Student: The site on this YlxR domain-containing protein from Eubacteriales mixes exposed hydrocarbon with acidic and basic side chains. How can a nanobody cover the greasy parts while satisfying the charges beside them?

The target is: MKSNPRTPERRCIGCMESFPQKSLLRIALFDSKLQVDTTGKAKGRGVYVCKNHKCIDIAEKKRGLCRSFKQNFRGEDLDNIFQEVRQLIDKEKQD

The starting nanobody is: EVQLVESGGGVVQPGGSLRLSCAASGFTISDYIMYWYRQAAGIERELIATIRLGGNTNYVDSVKGRFTISRDNSENTMYLQMNSLRAEDTGLYYCARFNVFKLGFAYWGQGTLVTVSS

Predicted structure:
């Protein structure tokens, strides 16, 4: 499997497969705060998840954010992040 | 079909207040993360305030305590209340919504000009 050398690949924290970064949703950690990054330019370290419910559900169940960032987060903060991701995915139509 | 229209800009003295509006059409504003940006002449657009789907807000340090982002979901409109305005707040103010599937693609309004001058 070859990636396009001009498009960086990142691993989805749900399915653990790699895809072009632009096809994934970024979640950023900066100043100890998690945020869904729809801009692509939020400060901080990013982790990535496929833009579908299956991968989002797996990432939540396996505590993918805690594992990837190697730290714990409040349950409420994790719940809010995954709820926001699901709502954004559901409302935006994909071509 | 997605459209954003800013209004409420004007000329104001330092220390004054303005309230900007961002009327949205083609989508429901409460379903998305909404942003306010500003752009001074010759400078890149600067993010200044964010309101998330659940209503939580974030601000850059330069406007914290002076600006308040809010929305009225029944009018499908987002607001920016700007108090204690300073000369450095002068610029063109834009609201924005980013596309979830096209990384970095945003829908912008045409902007509303805020001039803070003595």
């Amino acid at each position: 499997m070859k990636s396009n050398p001009r498009t960086p690949e990142r691993r989805c924290i749900g399915c653990m497969e790699s895809f072009p970064q632009k096809s994934l949703l970024r979640i950023a950690l900066f100043d100890s705060k998690l945020q869904v990054d729809t801009t692509g330019k939020a400060k901080g370290r990013g982790v990535y998840v496929c833009k579908n419910h299956k991968c989002i559900d797996i990432a939540e169940k396996k505590r993918g954010l805690c594992r990837s960032f190697k730290q714990n987060f409040r349950g409420e903060d994790l719940d809010n992040i995954f709820q926001e991701v699901r709502q954004l995915i559901d409302k935006e139509k994909q071509d | 079909e997605v459209q954003l229209v800013e209004s409420g800009g004007g000329v104001v003295q330092p220390g004054g207040s303005l309230r900007l509006s961002c009327a949205a059409s083609g989508f429901t504003i409460s379903d998305y993360i909404m942003y306010w940006y500003r752009q001074a002449a010759g400078i890149e657009r600067e993010l200044i305030a964010t309101i998330r789907l659940g209503g939580n807000t974030n601000y850059v340090d330069s406007v914290k305590g002076r600006f308040t982002i809010s929305r009225d979901n029944s009018e499908n409109t987002m607001y920016l209340q700007m108090n204690s305005l300073r000369a450095e707040d002068t610029g063109l103010y834009y609201c924005a919504r980013f596309n979830v599937f096209k990384l970095g693609f945003a829908y912008w309004g045409q902007g509303t000009l805020v001039t803070v001058s003595s």

Tutor: We can compare each variant with the baseline, the best design so far. All structures and binding changes here are computed predictions, not observations.

Student: In the binder's CDR1, Y32 lies against target K91 and E92 and hydrogen-bonds to the K91 backbone. Is Y32F likely to gain or lose affinity?

Tutor: It is predicted to gain, and becomes the baseline. F32 gives up the hydrogen bond but keeps both neighbours and adds target L88, suggesting that nonpolar packing matters more here than the hydroxyl.

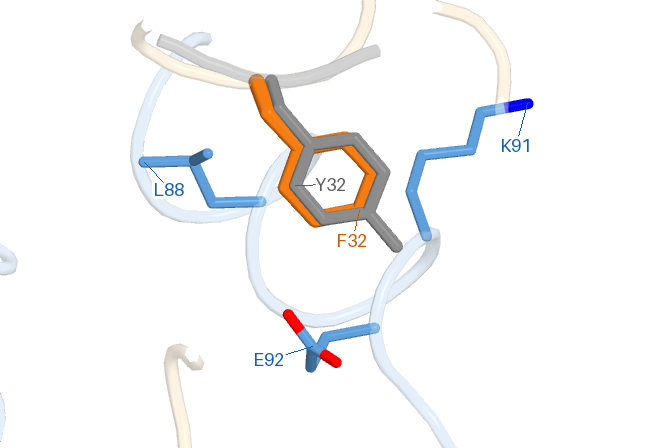
Y32F, with the old side chain gray, the new one orange, and target L88, K91 and E92 blue. Dashes in these pictures mark polar contacts in a single prediction; the text goes by what most predictions agree on, which may be fewer bonds.

Student: In CDR3, N99 hydrogen-bonds to target E92. Would N99P loosen the grip?

Tutor: Yes, the predicted grip is far looser, and no reliable pose emerges. Proline cannot donate that bond and may also distort the loop.

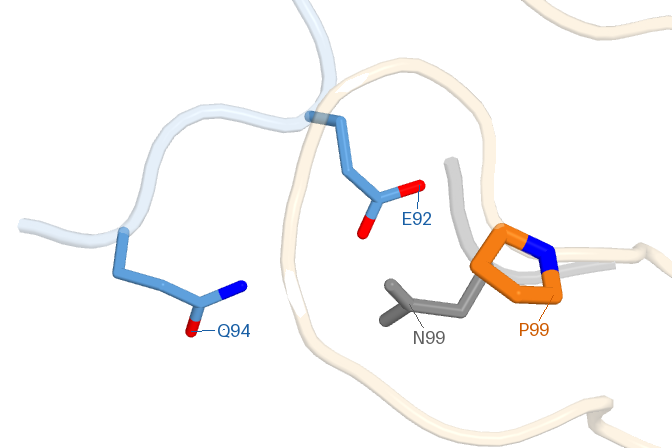
N99P laid onto the baseline pose, near target E92 and Q94.

Student: Would replacing that same E92 partner through N99R improve our binder?

Tutor: Yes, a large predicted improvement, which we carry forward. R99 rests against E92 and forms a salt bridge, while the backbone of binder F101 gains a hydrogen bond to E92. Charge pairing probably drives the gain.

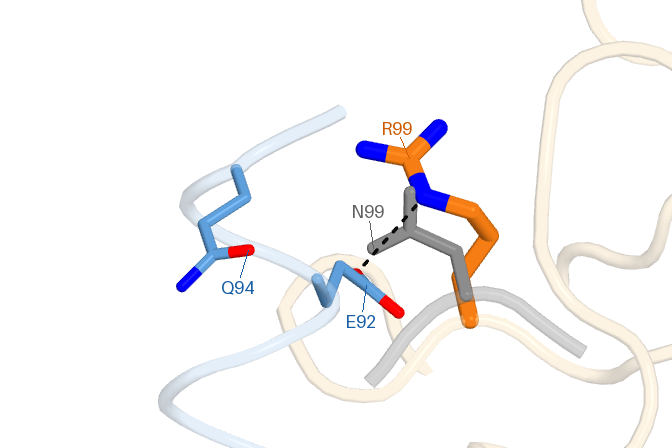
N99R beside target E92 and Q94.

Student: Binder F32 touches target L88, K91 and E92. Does F32W retain less affinity?

Tutor: Yes, far less in the model. Tryptophan touches the same residues, but binder R97 loses its salt bridge to E92. The larger ring may disturb that neighbouring pair.

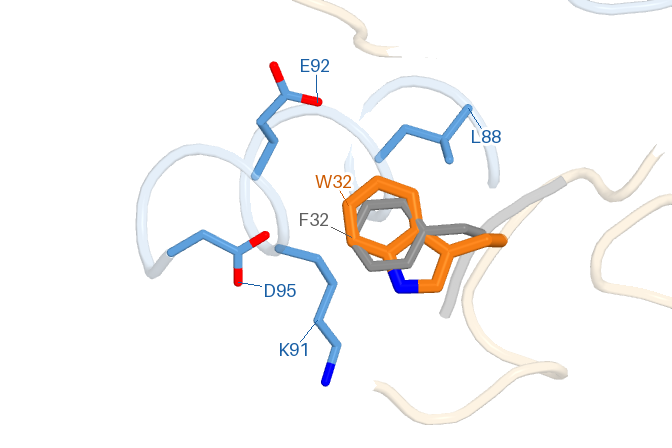
F32W among target L88, K91, E92 and D95.

Student: In CDR2, R52 lies against target E84, pairs with its charge and hydrogen-bonds to the target's L34 backbone. Does R52Y gain or lose affinity?

Tutor: It is expected to lose heavily, with no dependable pose. Tyrosine cannot replace the salt bridge, a plausible cause.

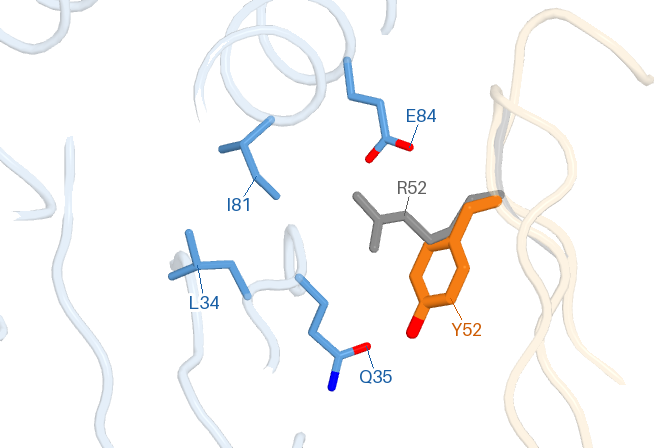
R52Y overlaid on the baseline pose, with target L34, Q35, I81 and E84.

Student: L103 in CDR3 leans on target K22. Would L103E lose grip?

Tutor: Yes, its modelled grip loosens. Glutamate still touches K22 but forms no salt bridge, so it may shed water without compensation. A nearby lysine does not guarantee a useful charge pair.

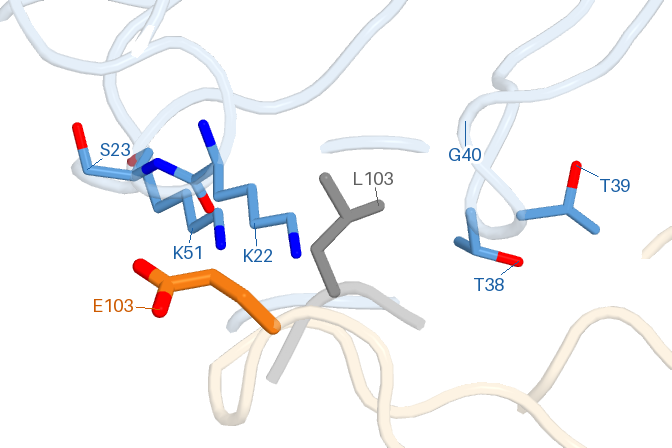
L103E near target K22, T38, T39 and K51.

Student: R97 in CDR3 forms salt bridges with target E92 and D95. Would switching to R97G be an improvement?

Tutor: No, a severe predicted setback, with no trustworthy pose. Glycine can make neither bridge and may leave the loop too flexible.

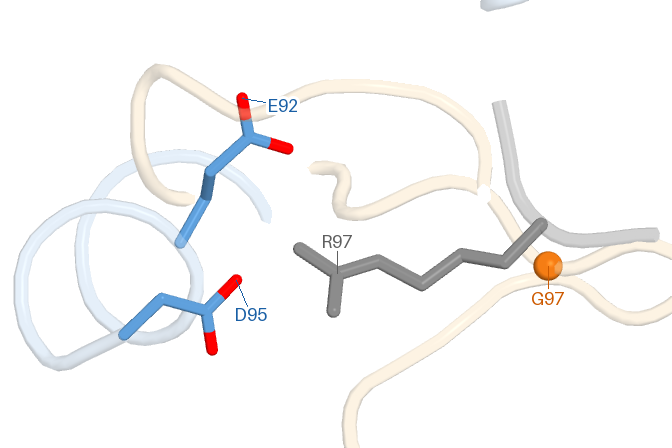
R97G placed on the baseline pose, beside target E92 and D95.

Student: Its neighbour F98 covers target T38 and T39. Does F98P hold less affinity than the baseline?

Tutor: Yes, less is predicted. Proline reaches only T38, and binder R97 and V100 lose their salt bridge and packing, respectively, with E92. The mutation appears to unsettle the surrounding loop.

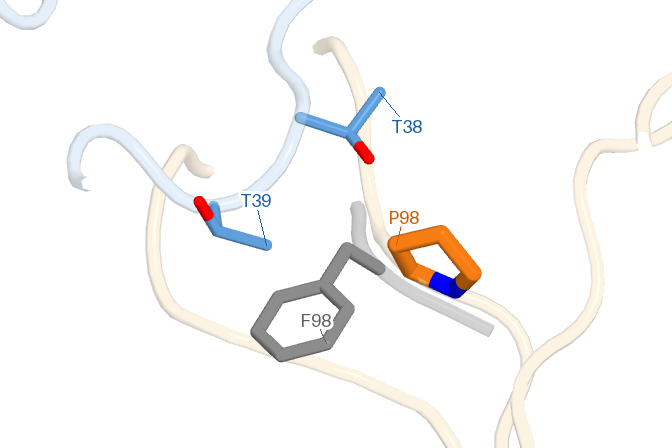
F98P with target T38 and T39.

Student: Binder F101 sits among target K51, I89, E92 and K93, its backbone bonded to E92. Which way does F101E move affinity?

Tutor: Sharply down, by prediction, and the binder's placement becomes uncertain. Despite the lysines, this patch probably favors a ring against I89 and their hydrocarbon stems, and E92 could repel glutamate.

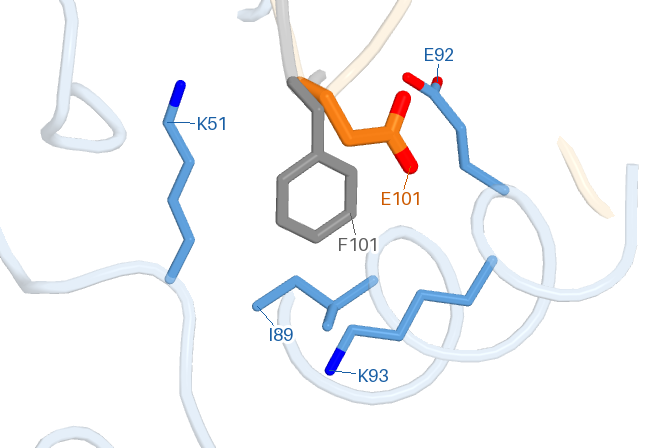
F101E superimposed on the baseline pose, among target K51, I89, E92 and K93.

Student: G54 in CDR2 has no lasting contact with the target. Would G54E weaken the grip?

Tutor: No, the computed grip stays about the same, and the baseline keeps glycine. Glutamate finds no steady partner either, which may explain the indifference.

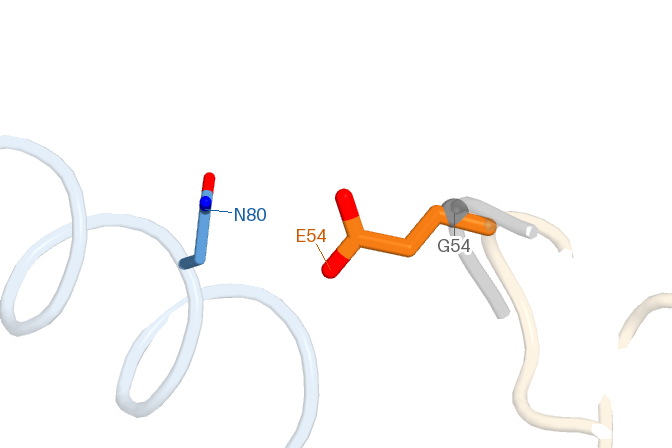
G54E with target N80.

Student: Next door, L53 nestles against target E84, Q87 and L88. Would adopting L53F help?

Tutor: No, it is a major setback in the model. Phenylalanine keeps E84 and Q87 but loses L88. A flat ring seems to fit this helix less well than branched leucine.

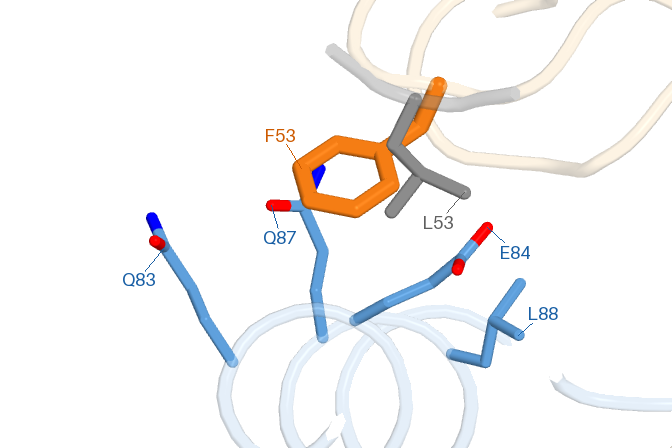
L53F beside target Q83, E84, Q87 and L88.

Student: Back at binder L103, which touches target K22, does L103S retain less affinity?

Tutor: No, it is predicted to hold more, and becomes the baseline. Serine still touches K22, so the contacts don't explain the gain. A small, neutral polar group may suit this spot better than leucine or glutamate.

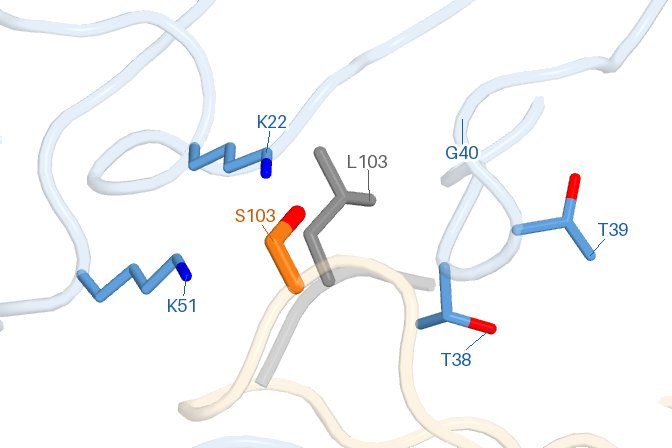
L103S near target K22, T38, T39 and K51.

Student: Binder R99 has its salt bridge to target E92. Is the reversal R99N likely to gain or lose?

Tutor: The prediction is a loss of affinity. Asparagine offers E92 only a hydrogen bond, and the backbone of binder F101 switches from E92 to target K51. This again points to the value of positive charge here.

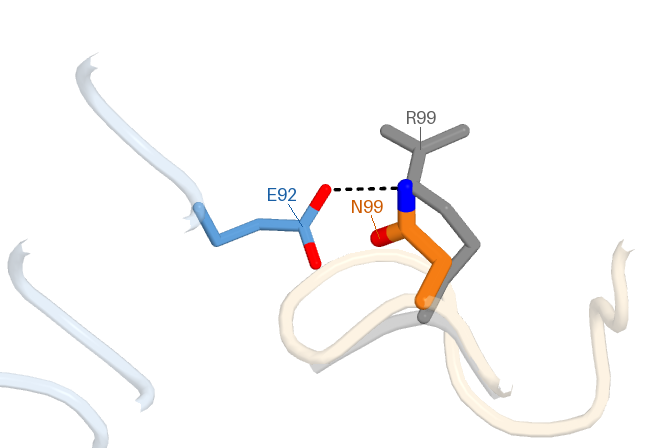
R99N beside target E92.

Student: I33 in CDR1 contacts target E84 and L88. Would I33L loosen the hold?

Tutor: Yes, a looser hold is expected. Leucine keeps L88 but trades E84 for target V36 and T38. Binder R52 also exchanges its hydrogen bonds to target Q35 and the V36 backbone for one to the L34 backbone, so the branching of I33 may help position it.

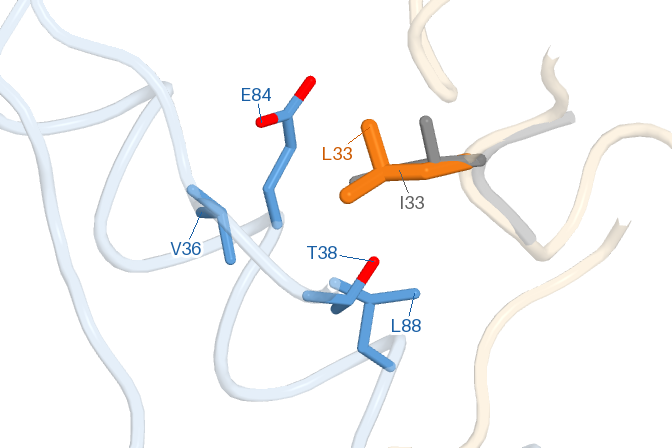
I33L among target V36, T38, E84 and L88.

Student: Binder R97 still bridges target E92 and D95. Would R97I improve on the baseline?

Tutor: No, predicted binding falls steeply. Isoleucine makes no stable target contact, while binder F32 loses its packing against L88, and V100 against E92. Hydrocarbon bulk apparently cannot stand in for charge.

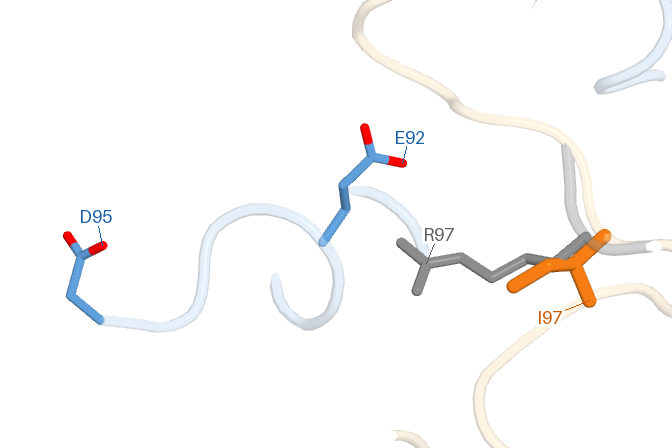
R97I with target E92 and D95.

Student: A106 in CDR3 makes no persistent target contact. Does A106H retain less affinity?

Tutor: Yes, much less is predicted. Histidine only grazes target T38, while binder F32, I33 and Y35 lose contact with target L88, E84 and T39, respectively. The added bulk may shift how the binder sits.

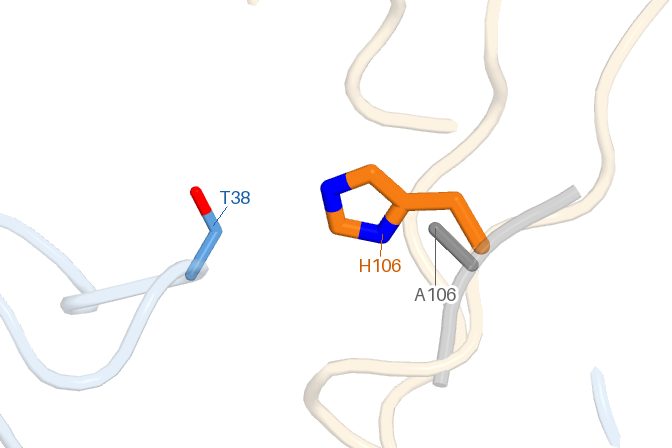
A106H near target T38.

Student: What about R97K, again at the residue pairing with target E92 and D95: gain or loss?

Tutor: A loss of predicted affinity. Lysine keeps the E92 bridge but misses D95. Arginine's longer, forked side chain is probably what lets it span both.

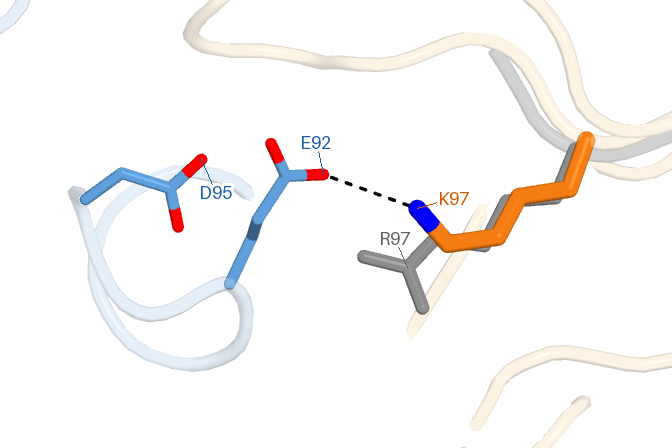
R97K beside target E92 and D95.

Student: Which design comes out best overall?

Tutor: The one carrying Y32F, N99R and L103S. It is predicted to bind far better than the start, with a confidently modelled interface.

Its sequence is: EVQLVESGGGVVQPGGSLRLSCAASGFTISDFIMYWYRQAAGIERELIATIRLGGNTNYVDSVKGRFTISRDNSENTMYLQMNSLRAEDTGLYYCARFRVFKSGFAYWGQGTLVTVSS

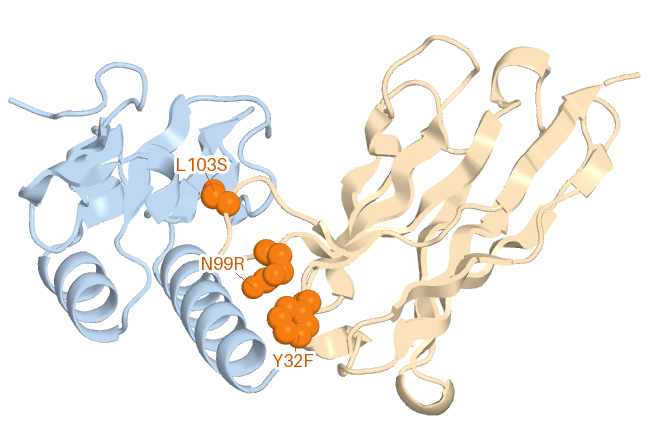
The final complex, with the target pale blue, the binder pale orange, and the side chains changed by Y32F, N99R and L103S as orange spheres.

Student: So what does this target want from a binder?

Tutor: The predictions favor arginines facing its acids: R52 at target E84, R97 across E92 and D95, and R99 at E92. They also favor closely fitted nonpolar side chains, with binder F32, I33 and L53 around target L88, F98 over T38 and T39, and F101 against I89. Binder D31 pairs with target K91 and Y35 hydrogen-bonds to T38, though no variant tests them. Among the residues tried, serine is preferred at binder position 103 and alanine at 106.

The predictions argue against larger rings at 32, aromatics at 52 or 53, proline at 98 or 99, and glutamate at 101 or 103. Even mutations as mild as I33L and R97K cost predicted affinity, so shape and reach appear to matter alongside charge.